User: The target is a DUF3568 family protein from an Armatimonadota bacterium, possibly just one domain of it: MKWTGWLAVTTVTILLLSGTGHAADVYCGSMRCFEVKIAAGGHSAQARADRAMNVLNQYLGGKTGKFTLRTKRSHVEVLLNGDLLVTVTTADVRAAQSQSTRALAGSWRAALSRAFEATKAQK

The starting binder is a nanobody: EVQLVESGGGQVETGGSLRLSCQASGSLSSLLLMAWFRQRPGKEREFVATILIRNGVITYGSSVKGRFTISRDNAKSTVYLQMNSLKPEDTAVYYCYASNEHSESWGQGTQVTVSS

Computed backbone of the complex, before any changes:
């Protein structure tokens, strides 16, 4: 009897590695700023990106904006003129392979600032 | 680049209504955002209403919420701004805006004048 045919069942169903993580890009105008890779705080990655864009889009007409960080116990908030854009969590840090919530939030703020100024210059 | 053609501006008395139209040169489904902005005399350009195309989420400026309605007609590739209960402070040039992943476009603007 041949037993060579049943060795093919080692596929682990890796739902954790699937693209079902629902990563979402954040745009300022036509410029991609950063990617939200995972759900956090009870919101999907897309919902988090959409919220950020809803705030960002209000400034496309050339209104002046300042990006700041607000540090909390377990996360860092990225703000535009005091309005919350996005919250950087420890889950985001792991997904992005960043060093800390502060480092990741800083990189998102820098990307937003560059994209925001480039979009205004096209006016 | 998306081409935008605005229409529907004009003169109206306080309490009146107008509807602005903005026709885009391609399918609306290819866009990230459609929006209306306005520039009142002596003021910076400010947002009026936005539609995030992917999910249809709409946001209004606080001064127009409840009076203005943004809508779209995908078959005509057109976005509308219905303006009700108009006030003198709504007098402005209204601009249509659109973006996709490659470019942004502004309309040329249409004047809305609300008389006392």
């Amino acid at each position: 009897m041949k037993w060579t045919g049943w060795l093919a069942v080692t596929t682990v169903t890796i739902l954790l590695l699937s693209g079902t993580g629902h990563a979402a890009d954040v745009y300022c105008g036509s410029m991609r700023c950063f990617e939200v890779k995972i759900a956090a705080g009870g919101h999907s990655a897309q919902a988090r990106a959409d919220r950020a864009m809803n705030v960002l889009n209000q400034y496309l007409g050339g209104k002046t904006g300042k990006f700041t960080l607000r540090t909390k116990r377990s996360h860092v908030e990225v703000l535009l003129n005091g309005d919350l854009l996005v919250t950087v969590t420890t889950a985001d840090v792991r997904a992005a392979q960043s060093q800390s919530t502060r480092a990741l939030a800083g990189s998102w703020r820098a990307a937003l600032s560059r994209a925001f100024e480039a979009t205004k210059a096209q006016k | 680049e998306v081409q935008l053609v605005e229409s529907g501006g004009g003169q109206v008395e306080t309490g009146g209504s107008l509807r602005l139209s903005c026709q885009a040169s391609g399918s609306l489904s290819s866009l990230l955002l459609m929006a209306w902005f306005r520039q009142r005399p002596g003021k910076e350009r400010e947002f009026v209403a936005t539609i995030l195309i992917r999910n249809g989420v709409i946001t209004y400026g606080s001064s127009v919420k409840g009076r203005f309605t943004i809508s779209r007609d995908n078959a005509k590739s057109t976005v509308y701004l219905q303006m009700n209960s108009l006030k003198p402070e709504d007098t402005a040039v209204y601009y249509c805006y659109a973006s996709n992943e490659h470019s942004e476009s502004w309309g040329q603007g249409t004047q809305v004048t609300v008389s006392s």

Where do they meet?

Model: The site includes a helical stretch of the target from Asp50 to Leu60, the loop after it, a strand and loop around Tyr27, Gly29 and Ser30, and another helix at Thr119. The nanobody's CDR2 sits near target Asp50, CDR1 reaches Tyr27 and Asn57, and CDR3 also touches Tyr27. Its framework residues Phe37, Arg45, Phe47 and Trp106 cover the target's Gln58, Leu60 and Gly61. Numbering is sequential along each chain and follows no antibody scheme.

Every structure and binding outcome here is a computational prediction, not a measurement.

User: Does predicted binding go up, down or stay flat after L33S?

Model: Up. In CDR1, Leu33 rests against target Asn57, whereas serine hydrogen-bonds to it. Binder Thr59 also gains a hydrogen bond to target Asn54. A small hydroxyl probably suits this polar face of the helix better than a bulky hydrocarbon. This variant becomes the working design.

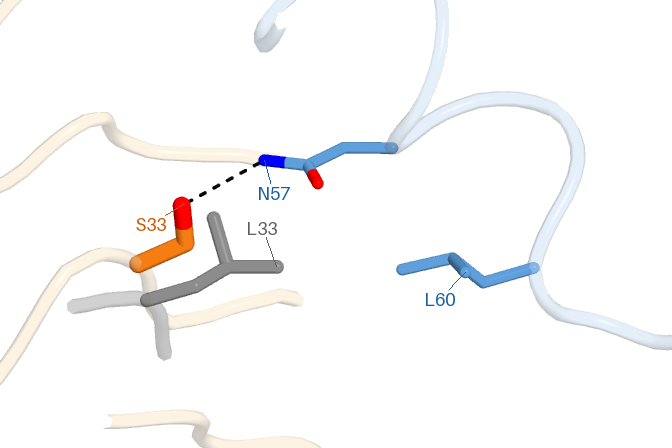
L33S beside target Asn57 and Leu60, with the old side chain gray, the new one orange and target residues blue. Dashes in these pictures mark polar contacts in a single prediction; the text goes by what most predictions agree on, which may be fewer bonds.

User: Would the binder do better or worse with N55F, T59R and H102I together?

Model: Far worse, by prediction. In CDR2, Phe55 trades a hydrogen bond to target Asp50 for packing on Gln46. Arg59 exchanges its hydrogen bond to target Asn54 for packing, bonds to Gln58 and pairs with Asp83, but comes near the similarly charged Arg51. Ile102, like histidine, only grazes target Ser30. Binder Arg54 also loses its salt bridge to Asp50. Lost polar bonds and charge repulsion may contribute, but no single substitution can be blamed.

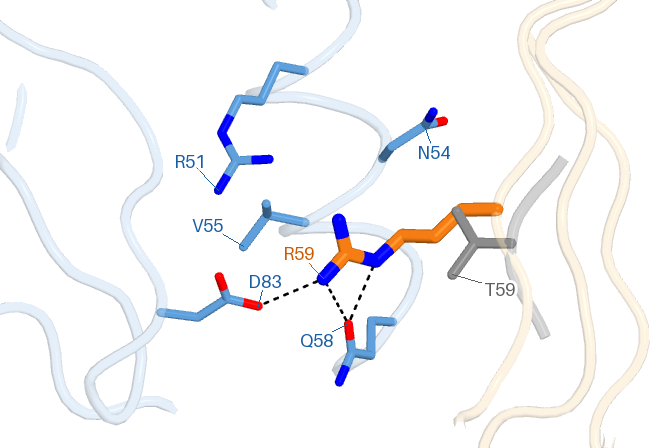
T59R with target Arg51, Asn54, Val55, Gln58 and Asp83.

User: Should H102Y bind worse than the working design?

Model: Yes, it is expected to bind much worse. Histidine and tyrosine at this CDR3 position both just brush target Ser30, so the contacts don't explain the drop.

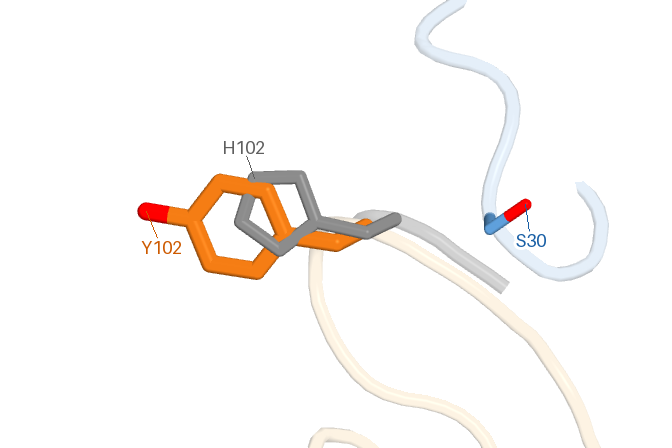
H102Y near target Ser30.

User: Up, down or flat after T50Y?

Model: Sharply down in the prediction. Thr50 of CDR2 lies close to target Asn54 and Asn57, touching them lightly. With tyrosine, no reliable bound arrangement emerges. The large ring may not fit against the helix.

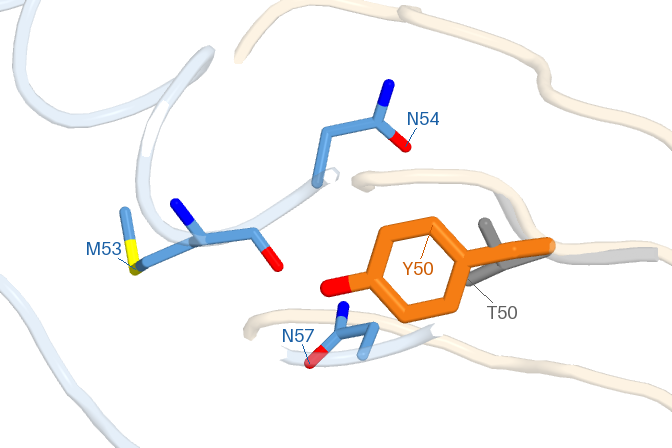
T50Y laid onto the earlier design's pose, with target Met53, Asn54 and Asn57.

User: Is E104D better or worse?

Model: Predicted binding is better. Glu104 in CDR3 only skims target Gly29, Ser30, Thr119 and Gln122. Aspartate packs against Gly29 and hydrogen-bonds to the backbone and side chain of Ser30. The charge is unchanged, so the shorter reach probably places the carboxylate where the loop can engage it. The working design now carries L33S and E104D.

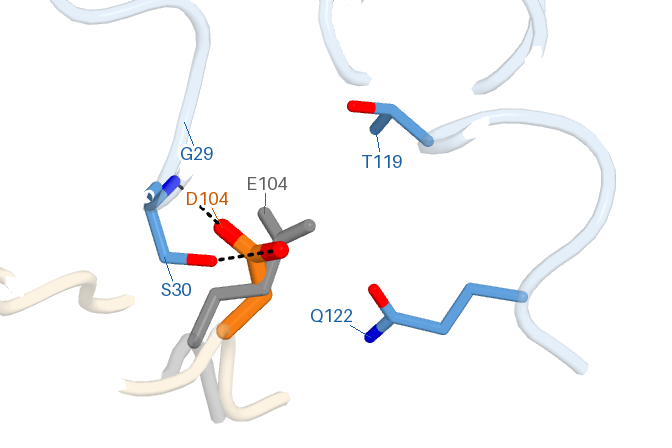
E104D with target Gly29, Ser30, Thr119 and Gln122.

User: Would combining S99T, E101G and D104F weaken binding?

Model: Yes, the modelled loss is large. All three are in CDR3. Thr99 hydrogen-bonds to the backbone of target Gly29, where serine packs. Gly101 gives up glutamate's packing on target Tyr27. Phe104 abandons the hydrogen bonds to Ser30 and lies against Gly29, Thr119 and Gln122. The loop's hold on the Tyr27 to Ser30 region may loosen, though this variant cannot apportion the effect.

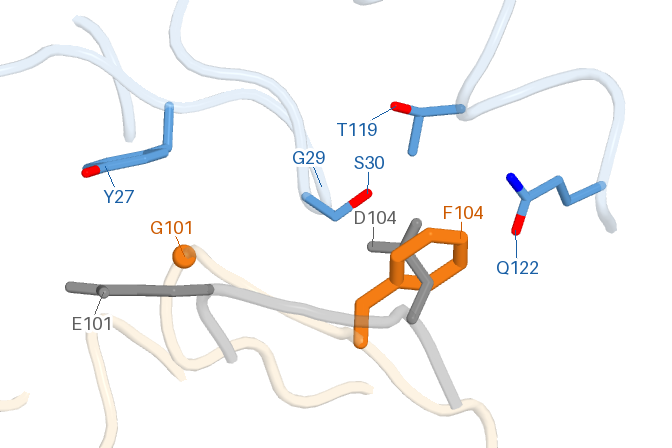
D104F and E101G with target Tyr27, Gly29, Ser30, Thr119 and Gln122.

User: Which way does binding move with L52F?

Model: It is computed to fall steeply. Leu52 in CDR2 packs against target Asp50, while phenylalanine contacts Met53 instead. Binder Arg54 loses its contacts with target Gln46 and Asp50, and binder Thr50 stops packing on Asn57. The ring seems to change how CDR2 sits on the helix.

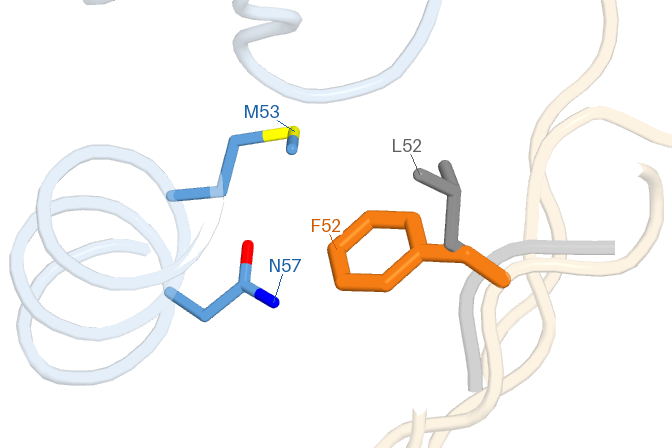
L52F with target Met53 and Asn57, the old binder laid onto the new pose.

User: Better or worse with L32S?

Model: Much worse, the prediction says. Leu32 in CDR1 lies against target Tyr27, and serine keeps no lasting contact with the target. It is probably too small and polar to cover that aromatic ring.

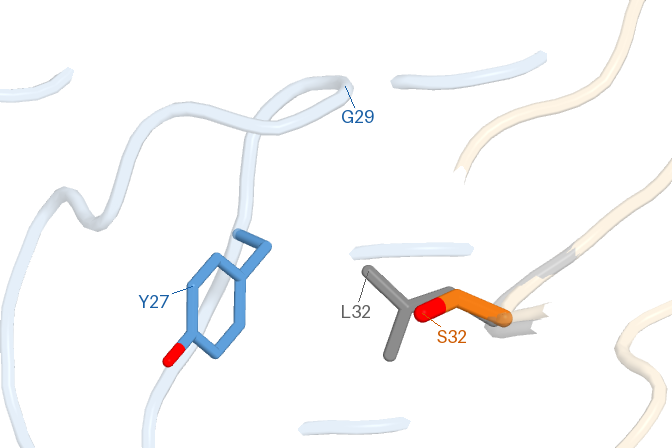
L32S with target Tyr27 and Gly29.

User: Should D104F alone bind worse than the working design?

Model: Yes, it is predicted to be worse. Phenylalanine keeps the contact with target Gly29 and adds Thr119 and Gln122, but cannot form aspartate's hydrogen bonds to Ser30. Binder Thr50 also loses its packing on target Asn57. In this background, the added surface apparently fails to repay those losses.

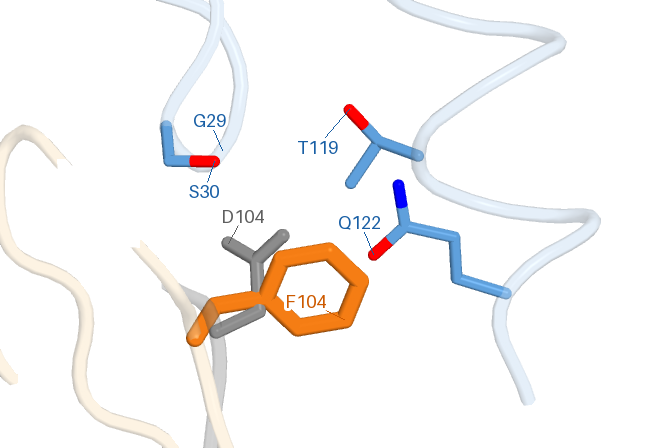
D104F with target Gly29, Ser30, Thr119 and Gln122.

User: And E101G alone: up, down or flat?

Model: Down, as modelled. Glu101 packs against target Tyr27, which glycine hardly reaches. Binder Ser99 gains a hydrogen bond to the backbone of target Gly29, while Thr50 loses its packing on Asn57. Removing the side chain likely uncovers part of the tyrosine and may make CDR3 floppier.

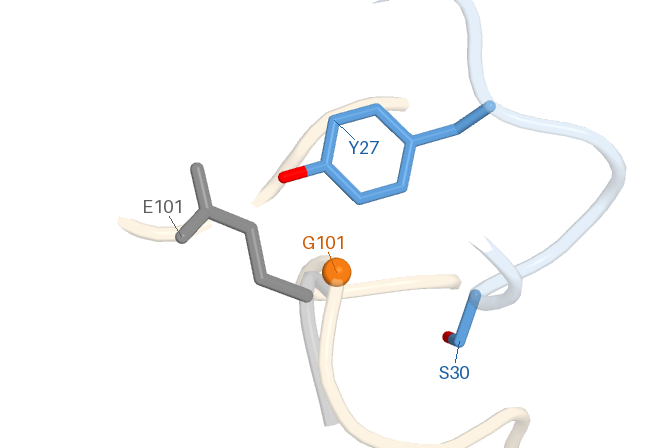
E101G with target Tyr27 and Ser30.

User: Does restoring leucine with S33L make things better or worse?

Model: Expected binding is far worse. The hydrogen bond to target Asn57 reverts to simple packing. Binder Thr59 loses its bond to target Asn54, Thr50 its packing on Asn57, and Asp104 its packing on Gly29. Serine here appears to help the surrounding residues settle too.

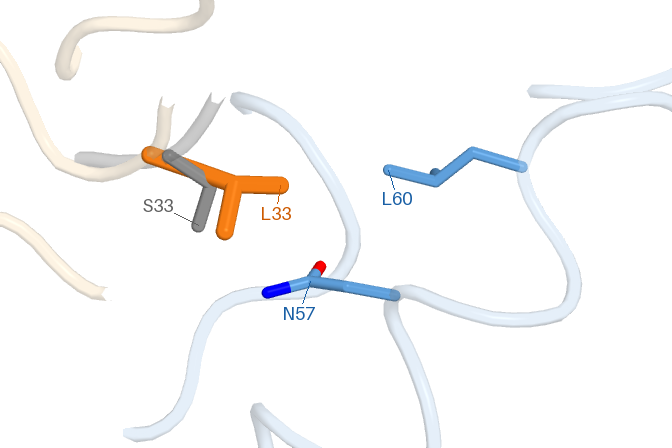
S33L with target Asn57 and Leu60.

User: Is R54S likely to weaken binding?

Model: Yes, greatly, according to the prediction. Arg54 in CDR2 packs on target Gln46 and forms a salt bridge with Asp50. With serine, the model finds no dependable placement for the binder. Losing the long, positive side chain may matter in this design, but there are no new contacts to confirm why.

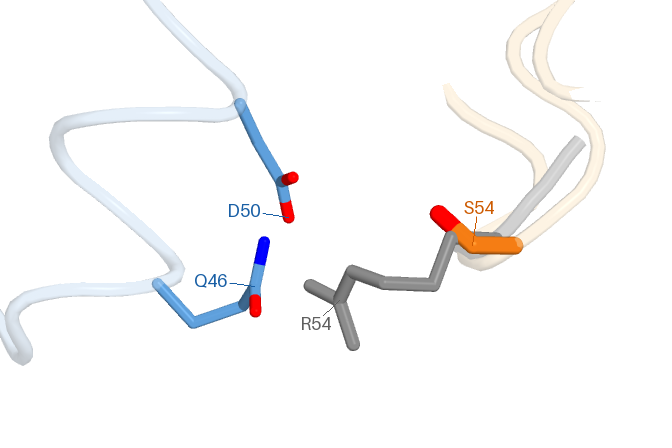
R54S laid onto the earlier design's pose, with target Gln46 and Asp50.

User: Up, down or flat with S33L, L52F and H102G?

Model: Predicted binding drops a long way. Leu33 again replaces the hydrogen bond to target Asn57 with packing. Phe52 touches target Met53 as well as Asp50, and binder Arg54 loses its salt bridge. Gly102 stays marginal to target Ser30. S33L and L52F are each unfavorable alone, so the glycine's share is unknown.

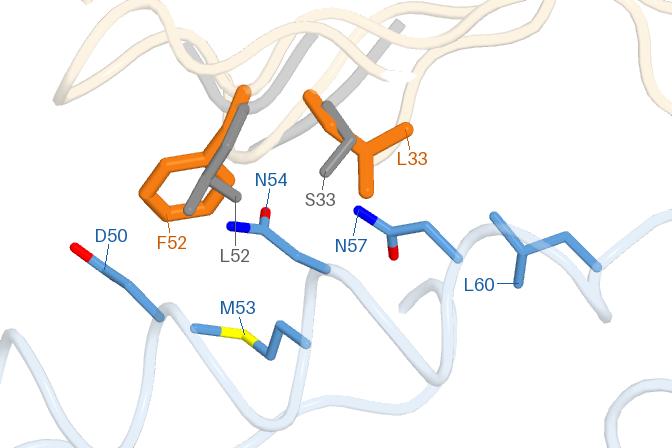
L52F and S33L with target Asp50, Met53, Asn54, Asn57 and Leu60.

User: Would L52F, R54S and E101G together bind better or worse?

Model: Far worse, by prediction, with no trustworthy arrangement of the complex. The original residues meet target Asp50, Gln46 and Tyr27, so both CDR2 and CDR3 are disturbed. The result agrees with what each substitution does separately.

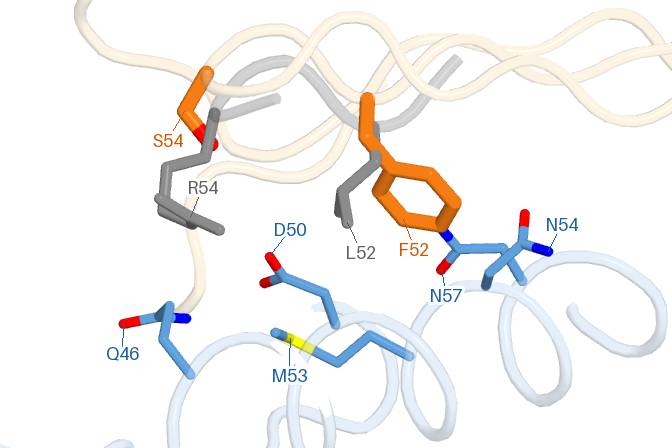
L52F and R54S laid onto the earlier design's pose, with target Gln46, Asp50, Met53, Asn54 and Asn57.

User: Should L32K, S33G and S103T fall below the working design?

Model: Yes, well below it in computed binding. Lys32 still packs on target Tyr27, but Gly33 has no hydroxyl to bond with Asn57. Thr103, like serine, scarcely meets target Ser30. Binder Phe37 and Thr50 lose their packing on target Leu60 and Asn57, respectively. The missing hydroxyl is a plausible cause, though it isn't isolated here.

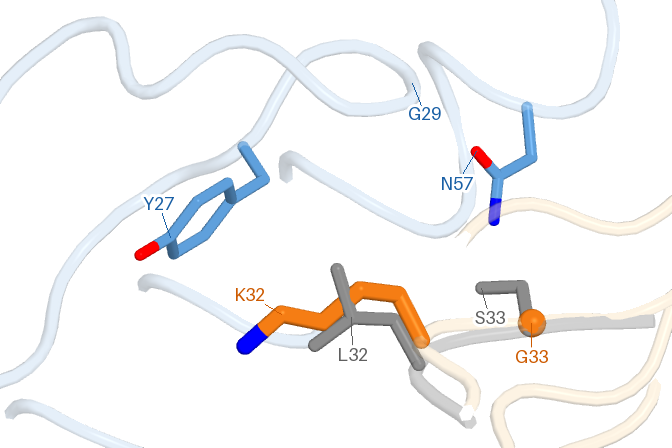
L32K and S33G with target Tyr27, Gly29 and Asn57.

User: Where does binding go with L32I, N55S and D104F?

Model: Up, in the prediction. Ile32 keeps the packing on target Tyr27, and Ser55 keeps the hydrogen bond to Asp50. Phe104 trades the bonds to Ser30 for contact with Thr119, while staying on Gly29. Binder Thr50 now hydrogen-bonds to target Asn57, and Leu52 spreads onto Met53 and Asn54, although Arg54 loses its contacts, salt bridge included.

CDR2 may be seating more snugly. Since D104F alone is unfavorable, its effect may depend on its companions, and none of the three can claim the gain individually. All three enter the working design.

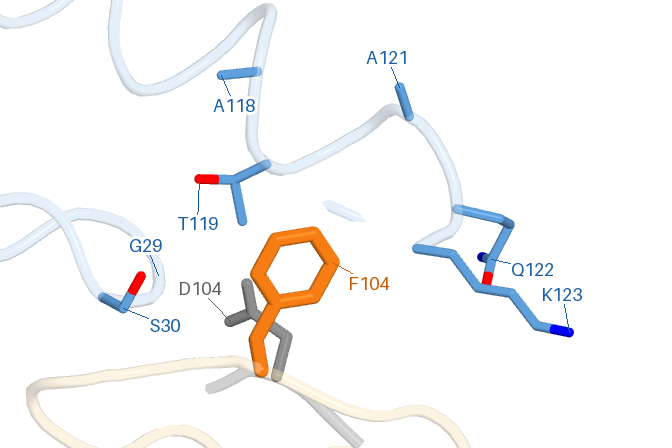
D104F with target Gly29, Ser30, Ala118, Thr119, Ala121, Gln122 and Lys123.

User: On that design, are L52F, R54S and H102G better or worse?

Model: They are predicted to be much worse. Phe52 keeps target Met53 and Asn54 but loses Asp50. Neither arginine nor serine at 54 holds a stable contact, and Gly102 only grazes target Ser30. Despite some new contacts elsewhere, binder Ser33 loses its bond to target Asn57, Tyr97 leaves Leu60, and Ser99 leaves Gly29. The ring may again be shifting the fit, but the substitutions aren't separated.

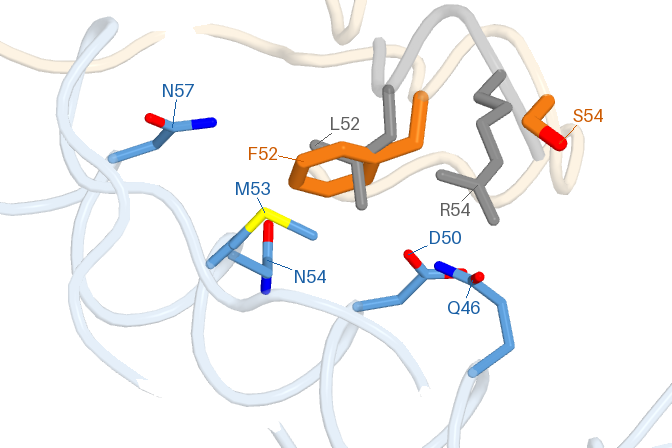
L52F and R54S with target Gln46, Asp50, Met53, Asn54 and Asn57.

User: Which design is best overall?

Model: The one carrying L32I, L33S, N55S and E104F relative to the start. It has a confidently modelled interface and is predicted to bind far better than the starting nanobody.

Its sequence is: EVQLVESGGGQVETGGSLRLSCQASGSLSSLISMAWFRQRPGKEREFVATILIRSGVITYGSSVKGRFTISRDNAKSTVYLQMNSLKPEDTAVYYCYASNEHSFSWGQGTQVTVSS

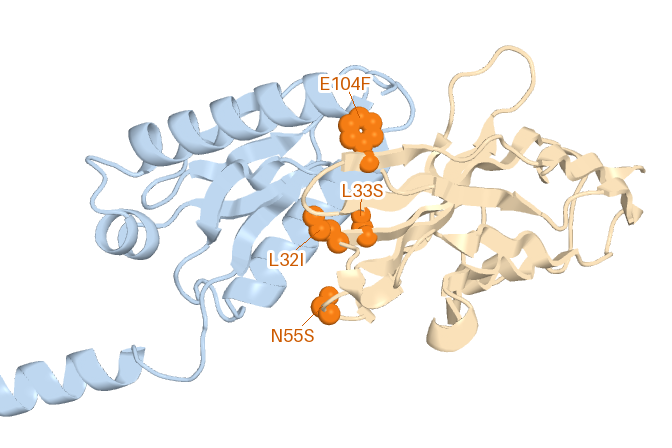
The whole final complex, with the target pale blue, the binder pale orange and side chains that differ from the start as orange spheres.

User: What does this target want from a binder?

Model: Along the target helix, the predictions favor small polar side chains: Ser33 and Thr50 bonding to Asn57, Thr59 to Asn54, and Ser55 to Asp50. Binder Leu52 supplies the packing among them. Target Tyr27 favors leucine or isoleucine at binder position 32, along with Glu101, which both packs and hydrogen-bonds there in the best design. Binder Phe37, Arg45, Phe47 and Tyr97 cover the target from Gln58 to Gly61.

Position 104 depends on context. Aspartate bonding to target Ser30 is favored over glutamate, while phenylalanine against Gly29 and Thr119 comes out ahead only alongside Ile32 and Ser55. Binder Arg54 and His102 are safest kept despite little contact in the best design, since every variant replacing either is predicted to do much worse.

The predictions disfavor tyrosine at 50, phenylalanine at 52, leucine at 33, and shrinking the side chains at 32 or 101 that cover target Tyr27.